The target is a bacterial homing endonuclease LAGLIDADG domain-containing protein.

Target sequence: MTLGSFVRKRKYLFWSTKNYDGLSKEAVVEGILNYGDMNDVRELISLLGIQVVAKIFHEQTNRPRINYRPEVKNYFQLYFQKYA

Starting nanobody (VHH), numbered sequentially along the chain: EVQLVESGGGLVQPGGSLTLSCAASGFSSGLGSAAWYRQAPGKKRELVAGINEDGDAGYMDSVKGRFTISRDNAKNSVYLQMNSLRAEDTAVYYCATPKDPSFSTSTAENGLLWGQGTLVTVSS

All structures and binding outcomes here are computed predictions, and none has been measured.

## Variant 1: T105Q

The T105Q variant is predicted to bind more favorably than the starting design. In the binder's CDR3, Thr105 only rests against target Leu23. Gln105 keeps that contact, reaches Ala27, and hydrogen bonds to the target's Gly22 and Ser24 backbone and Ser24 side chain. Binder Ser104 also settles against target Thr17. The longer amide probably reaches polar groups that threonine cannot. This variant becomes the parent sequence.

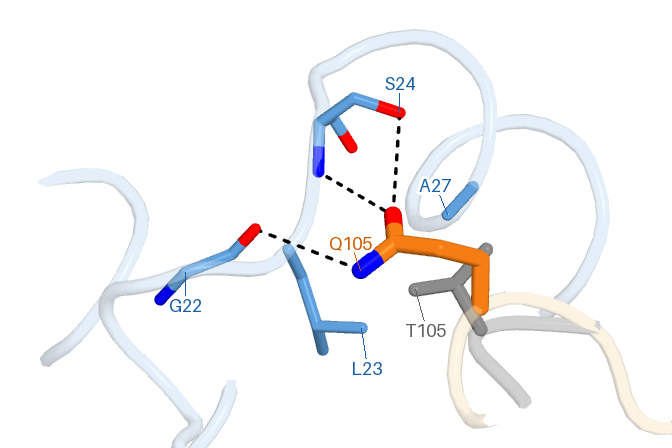
T105Q, with the old side chain in gray, the new one in orange, and target Gly22, Leu23, Ser24 and Ala27 in blue. Here and below, any dashes link polar atoms that lie close in one sampled model; the discussion ignores those that don't recur across predictions.

## Variant 2: I51G

With I51G, the nanobody is predicted to be a looser partner. This CDR2 position only grazes target Trp15 as either residue, but neighboring Asn52 loses its packing against target Thr17 and its hydrogen bond to Tyr20. Isoleucine may brace the loop in a way that flexible glycine cannot, and it stays.

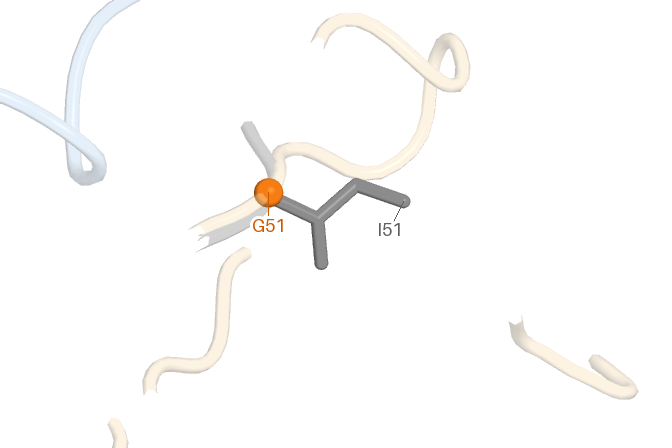
I51G, with no target residue near enough to be drawn.

## Variant 3: S104L

The computed binding call for S104L is a large loss. Leucine keeps this CDR3 position's backbone hydrogen bond to target Ser16 and packs against Ser16 instead of Thr17. Binder Thr107 gains contact with target Tyr35, but binder Tyr37 loses its hydrogen bond to target Trp15, and Gln105 loses its bonds to the target backbone. The extra bulk seems to displace the loop, and the change is dropped.

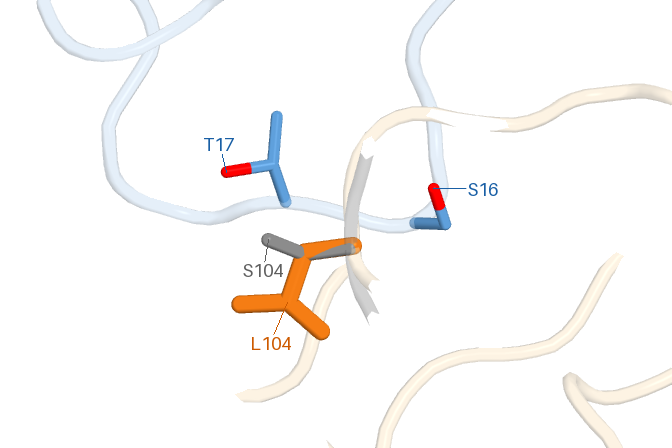
S104L beside target Ser16 and Thr17.

## Variant 4: D56Y

In the D56Y variant, predicted recognition of the target is far poorer than in the parent sequence. Asp56 in CDR2 lies against target Lys11, forms a salt bridge with it and hydrogen bonds to target Tyr20. The variant cannot be placed reliably, so its contacts are unknown. Trading a compact carboxylate for a large neutral ring plausibly costs both charge pairing and fit. Asp56 stays.

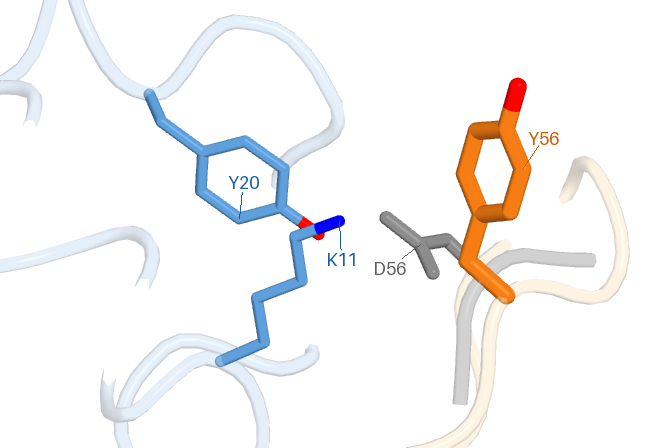
D56Y with target Lys11 and Tyr20.

## Variant 5: G58Q

The modelled G58Q variant binds much less favorably than the parent sequence. Gly58 in CDR2 only brushes target Tyr12, and the glutamine version gives no trustworthy binding geometry. The contacts do not explain the loss, though the site may need glycine's small size or backbone freedom. The change is discarded.

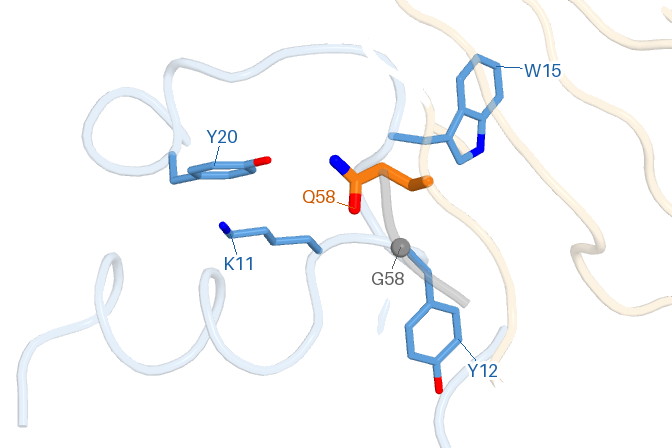
G58Q with target Lys11, Tyr12, Trp15 and Tyr20.

## Variant 6: S104M

If S104M is engineered into this binder, the target is expected to find it a much looser partner. Binder Ser104 touches target Thr17 and bonds through its backbone to Ser16, whereas methionine holds no lasting contact. Binder Asn52 stops packing against Thr17, and Gln105 again loses its bonds to the target backbone. Taken with leucine, this suggests that large hydrophobic residues here disturb CDR3. Ser104 is kept.

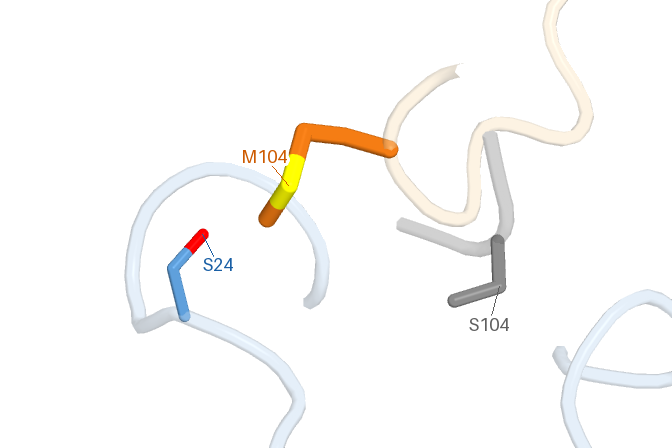
S104M near target Ser24, with the old binder laid onto the new pose.

## Variant 7: N52S

For N52S, the binding prediction is a large loss. Asn52 in CDR2 hydrogen bonds to the target's Thr17 backbone and to Tyr20, while nestling against Thr17 and Lys18. There is no dependable model of the serine complex. Serine is also polar, but it is probably too short to bridge these partners as the amide does, so Asn52 remains.

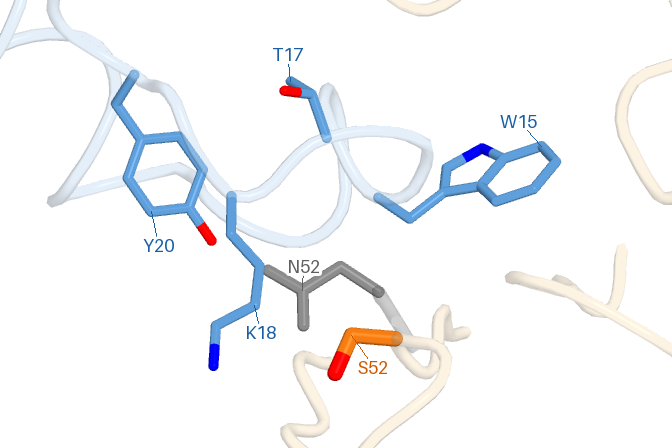
N52S with target Trp15, Thr17, Lys18 and Tyr20.

## Variant 8: Q105L

With Q105L, computed recognition of the target falls far below that of the parent sequence. Leucine contacts target Phe14 in place of glutamine's network around Gly22, Leu23, Ser24 and Ala27. Other CDR3 contacts go too: Ser104 with target Thr17, Ser106 with target Glu30, and the packing of Glu109 against target Tyr35. Leucine has similar bulk, so glutamine's advantage likely lies in hydrogen bonding. Gln105 stays.

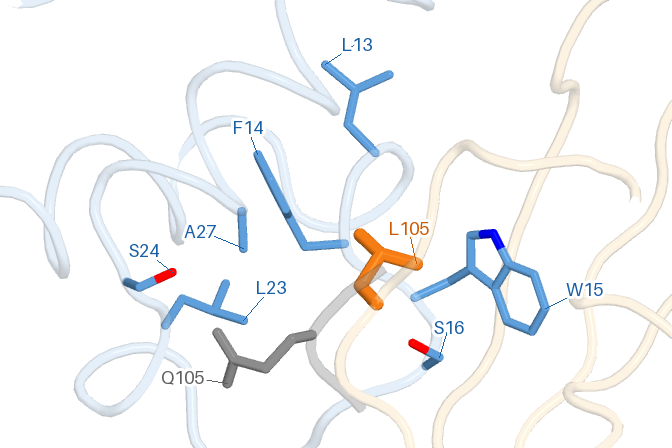
Q105L with target residues including Phe14, Leu23, Ser24 and Ala27.

## Variant 9: E109V

The E109V variant is predicted to bind far less favorably than the parent sequence. Glu109 in CDR3 leans on target Tyr35 and hydrogen bonds to it, while valine touches target Arg69 instead. Binder Asn110 gains a bond to the target's Ile66 backbone, but binder Asn52 loses its bond to Tyr20. Removing a hydrogen bond acceptor for Tyr35 is a likely cost, and the change is dropped.

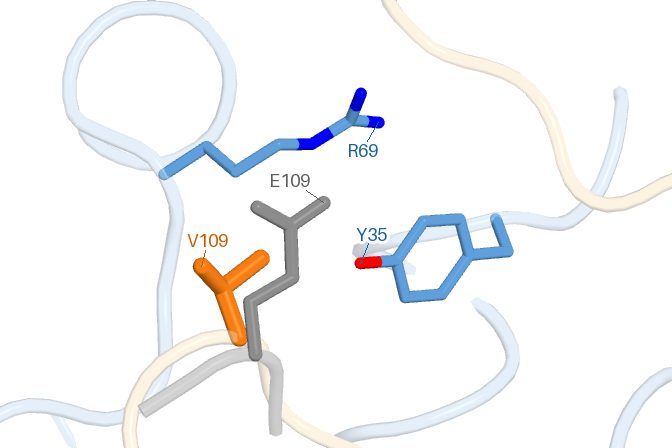
E109V with target Tyr35 and Arg69.

## Variant 10: N110V

Introducing N110V is predicted to make the binder a looser partner. Asn110 in CDR3 skims target Arg65, Ile66 and Asn67, while valine skims only Asn67. Binder Gln105 also loses contact with target Ala27. A branched, nonpolar side chain may suit this largely polar patch poorly, although such faint contacts are thin evidence. The parent sequence is unchanged.

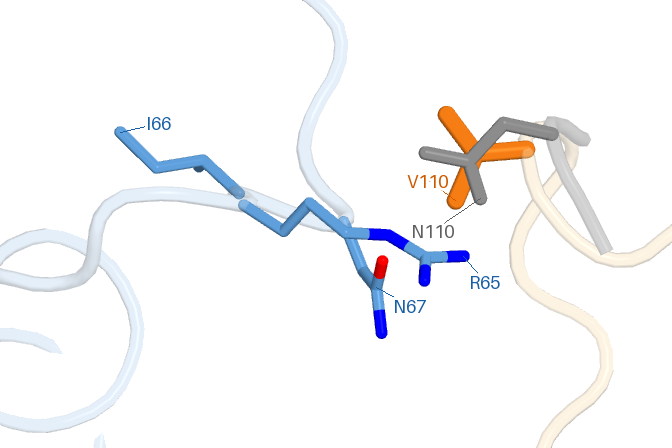
N110V beside target Arg65, Ile66 and Asn67.

## Variant 11: A35I

The modelled binding call for A35I is a large loss. Ala35 in CDR1 sits against target Trp15, which binder Ser33, Leu47, Pro98 and Leu112 also surround. No reliable complex emerges with isoleucine. A reasonable inference is that alanine's methyl group leaves room for the indole ring and isoleucine crowds it out. Ala35 is retained.

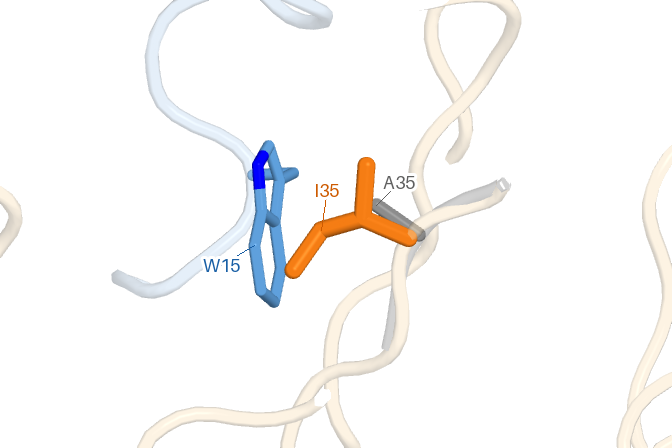
A35I at target Trp15, with the variant laid onto the earlier design's pose.

## Variant 12: N110R

In the N110R variant, predicted recognition improves over the parent sequence. Where the binder's asparagine makes only glancing contacts, arginine packs against target Arg65 and hydrogen bonds to Asn67. This brings positive charges close together, but the reach and hydrogen bonding of the long side chain appear to outweigh the repulsion. N110R joins T105Q in the parent sequence.

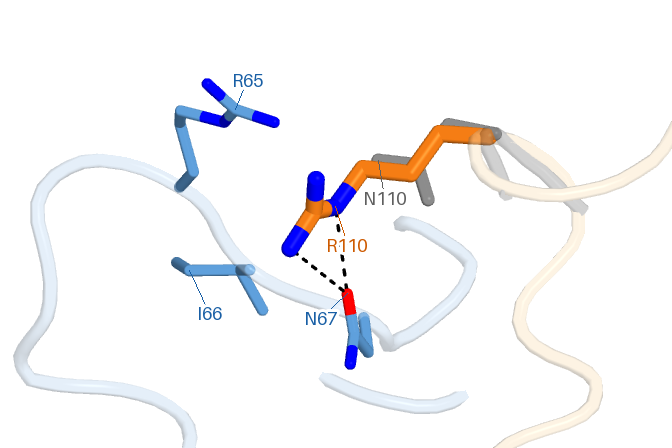
N110R beside target Arg65, Ile66 and Asn67.

## Variant 13: G111L

The G111L variant is computed to bind more favorably than the parent sequence. Gly111 in CDR3 has no consistent target contact, and leucine only grazes target Asn67. Meanwhile, binder Ser106 gains a hydrogen bond to Asn67, and binder Glu109 stops packing against target Tyr35. The benefit may be indirect, since replacing glycine can restrict a loop to a useful shape. G111L is carried forward.

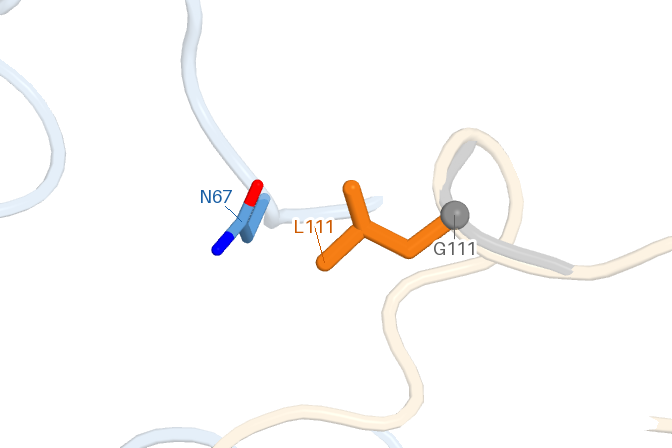
G111L near target Asn67.

## Variant 14: R110L

If R110L is built in, the target is expected to find the binder a looser partner. Leucine gives up arginine's contacts with target Arg65 and Asn67 without any stable replacement, and binder Glu109 loses its packing against target Arg69. Relieving the charge repulsion apparently does not repay those losses, so Arg110 stays.

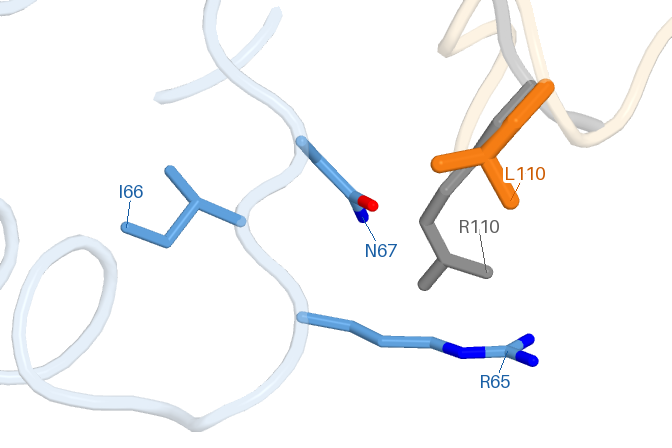
R110L beside target Arg65, Ile66 and Asn67.

## Variant 15: R110G

The computed call for R110G is a loss of binding. Glycine keeps only a faint touch on target Arg65 and lacks arginine's bond to Asn67. Binder Ser106 also loses its bond to Asn67, and Glu109 its contact with target Arg69. With valine and leucine, this points to a preference for a long, polar side chain here. The change is discarded.

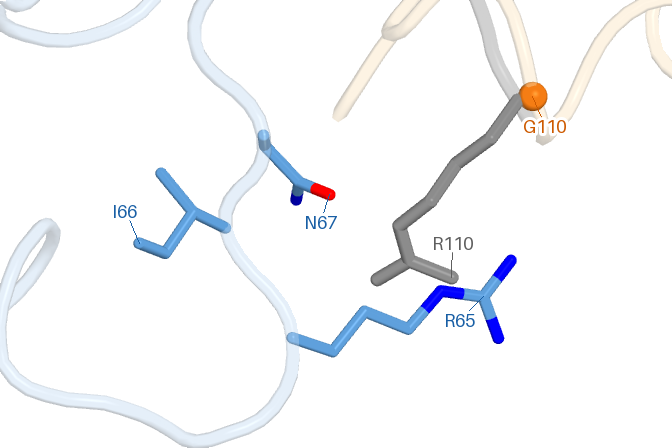
R110G beside target Arg65, Ile66 and Asn67.

## Variant 16: G58K

In the G58K variant, modelled recognition is far poorer than in the parent sequence. Lysine packs against target Lys11 and Tyr12, where glycine hardly reaches Tyr12. Binder Asp54 gains a salt bridge to target Lys18, and Ser104 a backbone bond to target Ser16. However, framework Tyr37 and Leu47 lose their packing against target Tyr35, and Leu47 also leaves target Leu13. Since glutamine fares badly too, a long side chain here may wedge the framework away from the target. Gly58 stays.

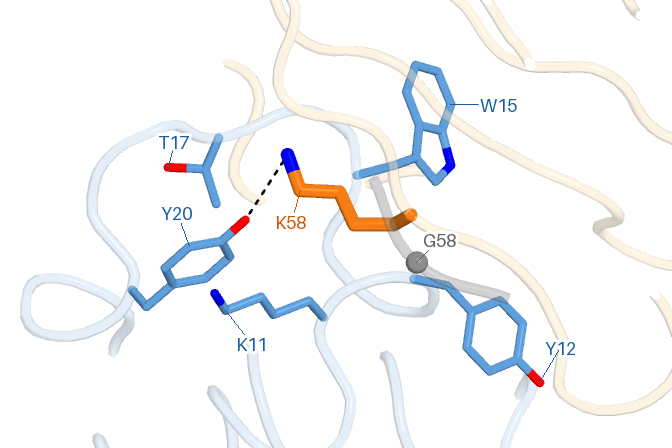
G58K with target Lys11, Tyr12, Trp15, Thr17 and Tyr20.

## The resulting design and what the target wants

The best design carries T105Q, N110R and G111L, all in CDR3, and is predicted to bind far better than the starting nanobody.

Final sequence: EVQLVESGGGLVQPGGSLTLSCAASGFSSGLGSAAWYRQAPGKKRELVAGINEDGDAGYMDSVKGRFTISRDNAKNSVYLQMNSLRAEDTAVYYCATPKDPSFSQSTAERLLLWGQGTLVTVSS

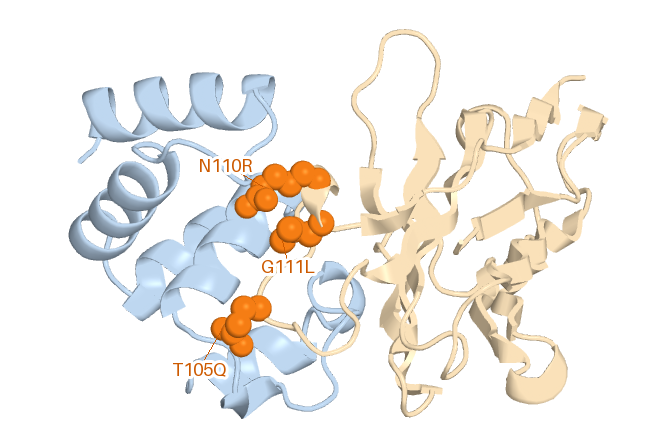
The whole final complex, with the target in pale blue, the binder in pale orange, and the T105Q, N110R and G111L side chains as orange spheres.

The predictions favor a binder that encloses target Trp15. That means a small Ala35, a hydrogen bond from Tyr37, and packing from Ser33, Leu47, Pro98, Thr107 and Leu112, though only position 35 in this group is varied here.

Around that core, they favor polar side chains with enough reach. In CDR2, these are Asn52 for the target's Thr17 backbone and acidic Asp56 for Lys11 and Tyr20. In CDR3, they are Gln105 for target Gly22 and Ser24, Glu109 for target Tyr35, and Arg110 for target Arg65 and Asn67. Binder Ile51 and Leu111 are both preferred over glycine despite little target contact, perhaps because they support their loops.

The predictions disfavor added bulk at binder positions 35, 58 and 104, a shorter side chain at 52, and hydrophobic or aromatic replacements for the polar residues at 56, 105, 109 and 110. They also warn against taking a new local contact as a gain when existing hydrogen bonds or framework packing disappear with it.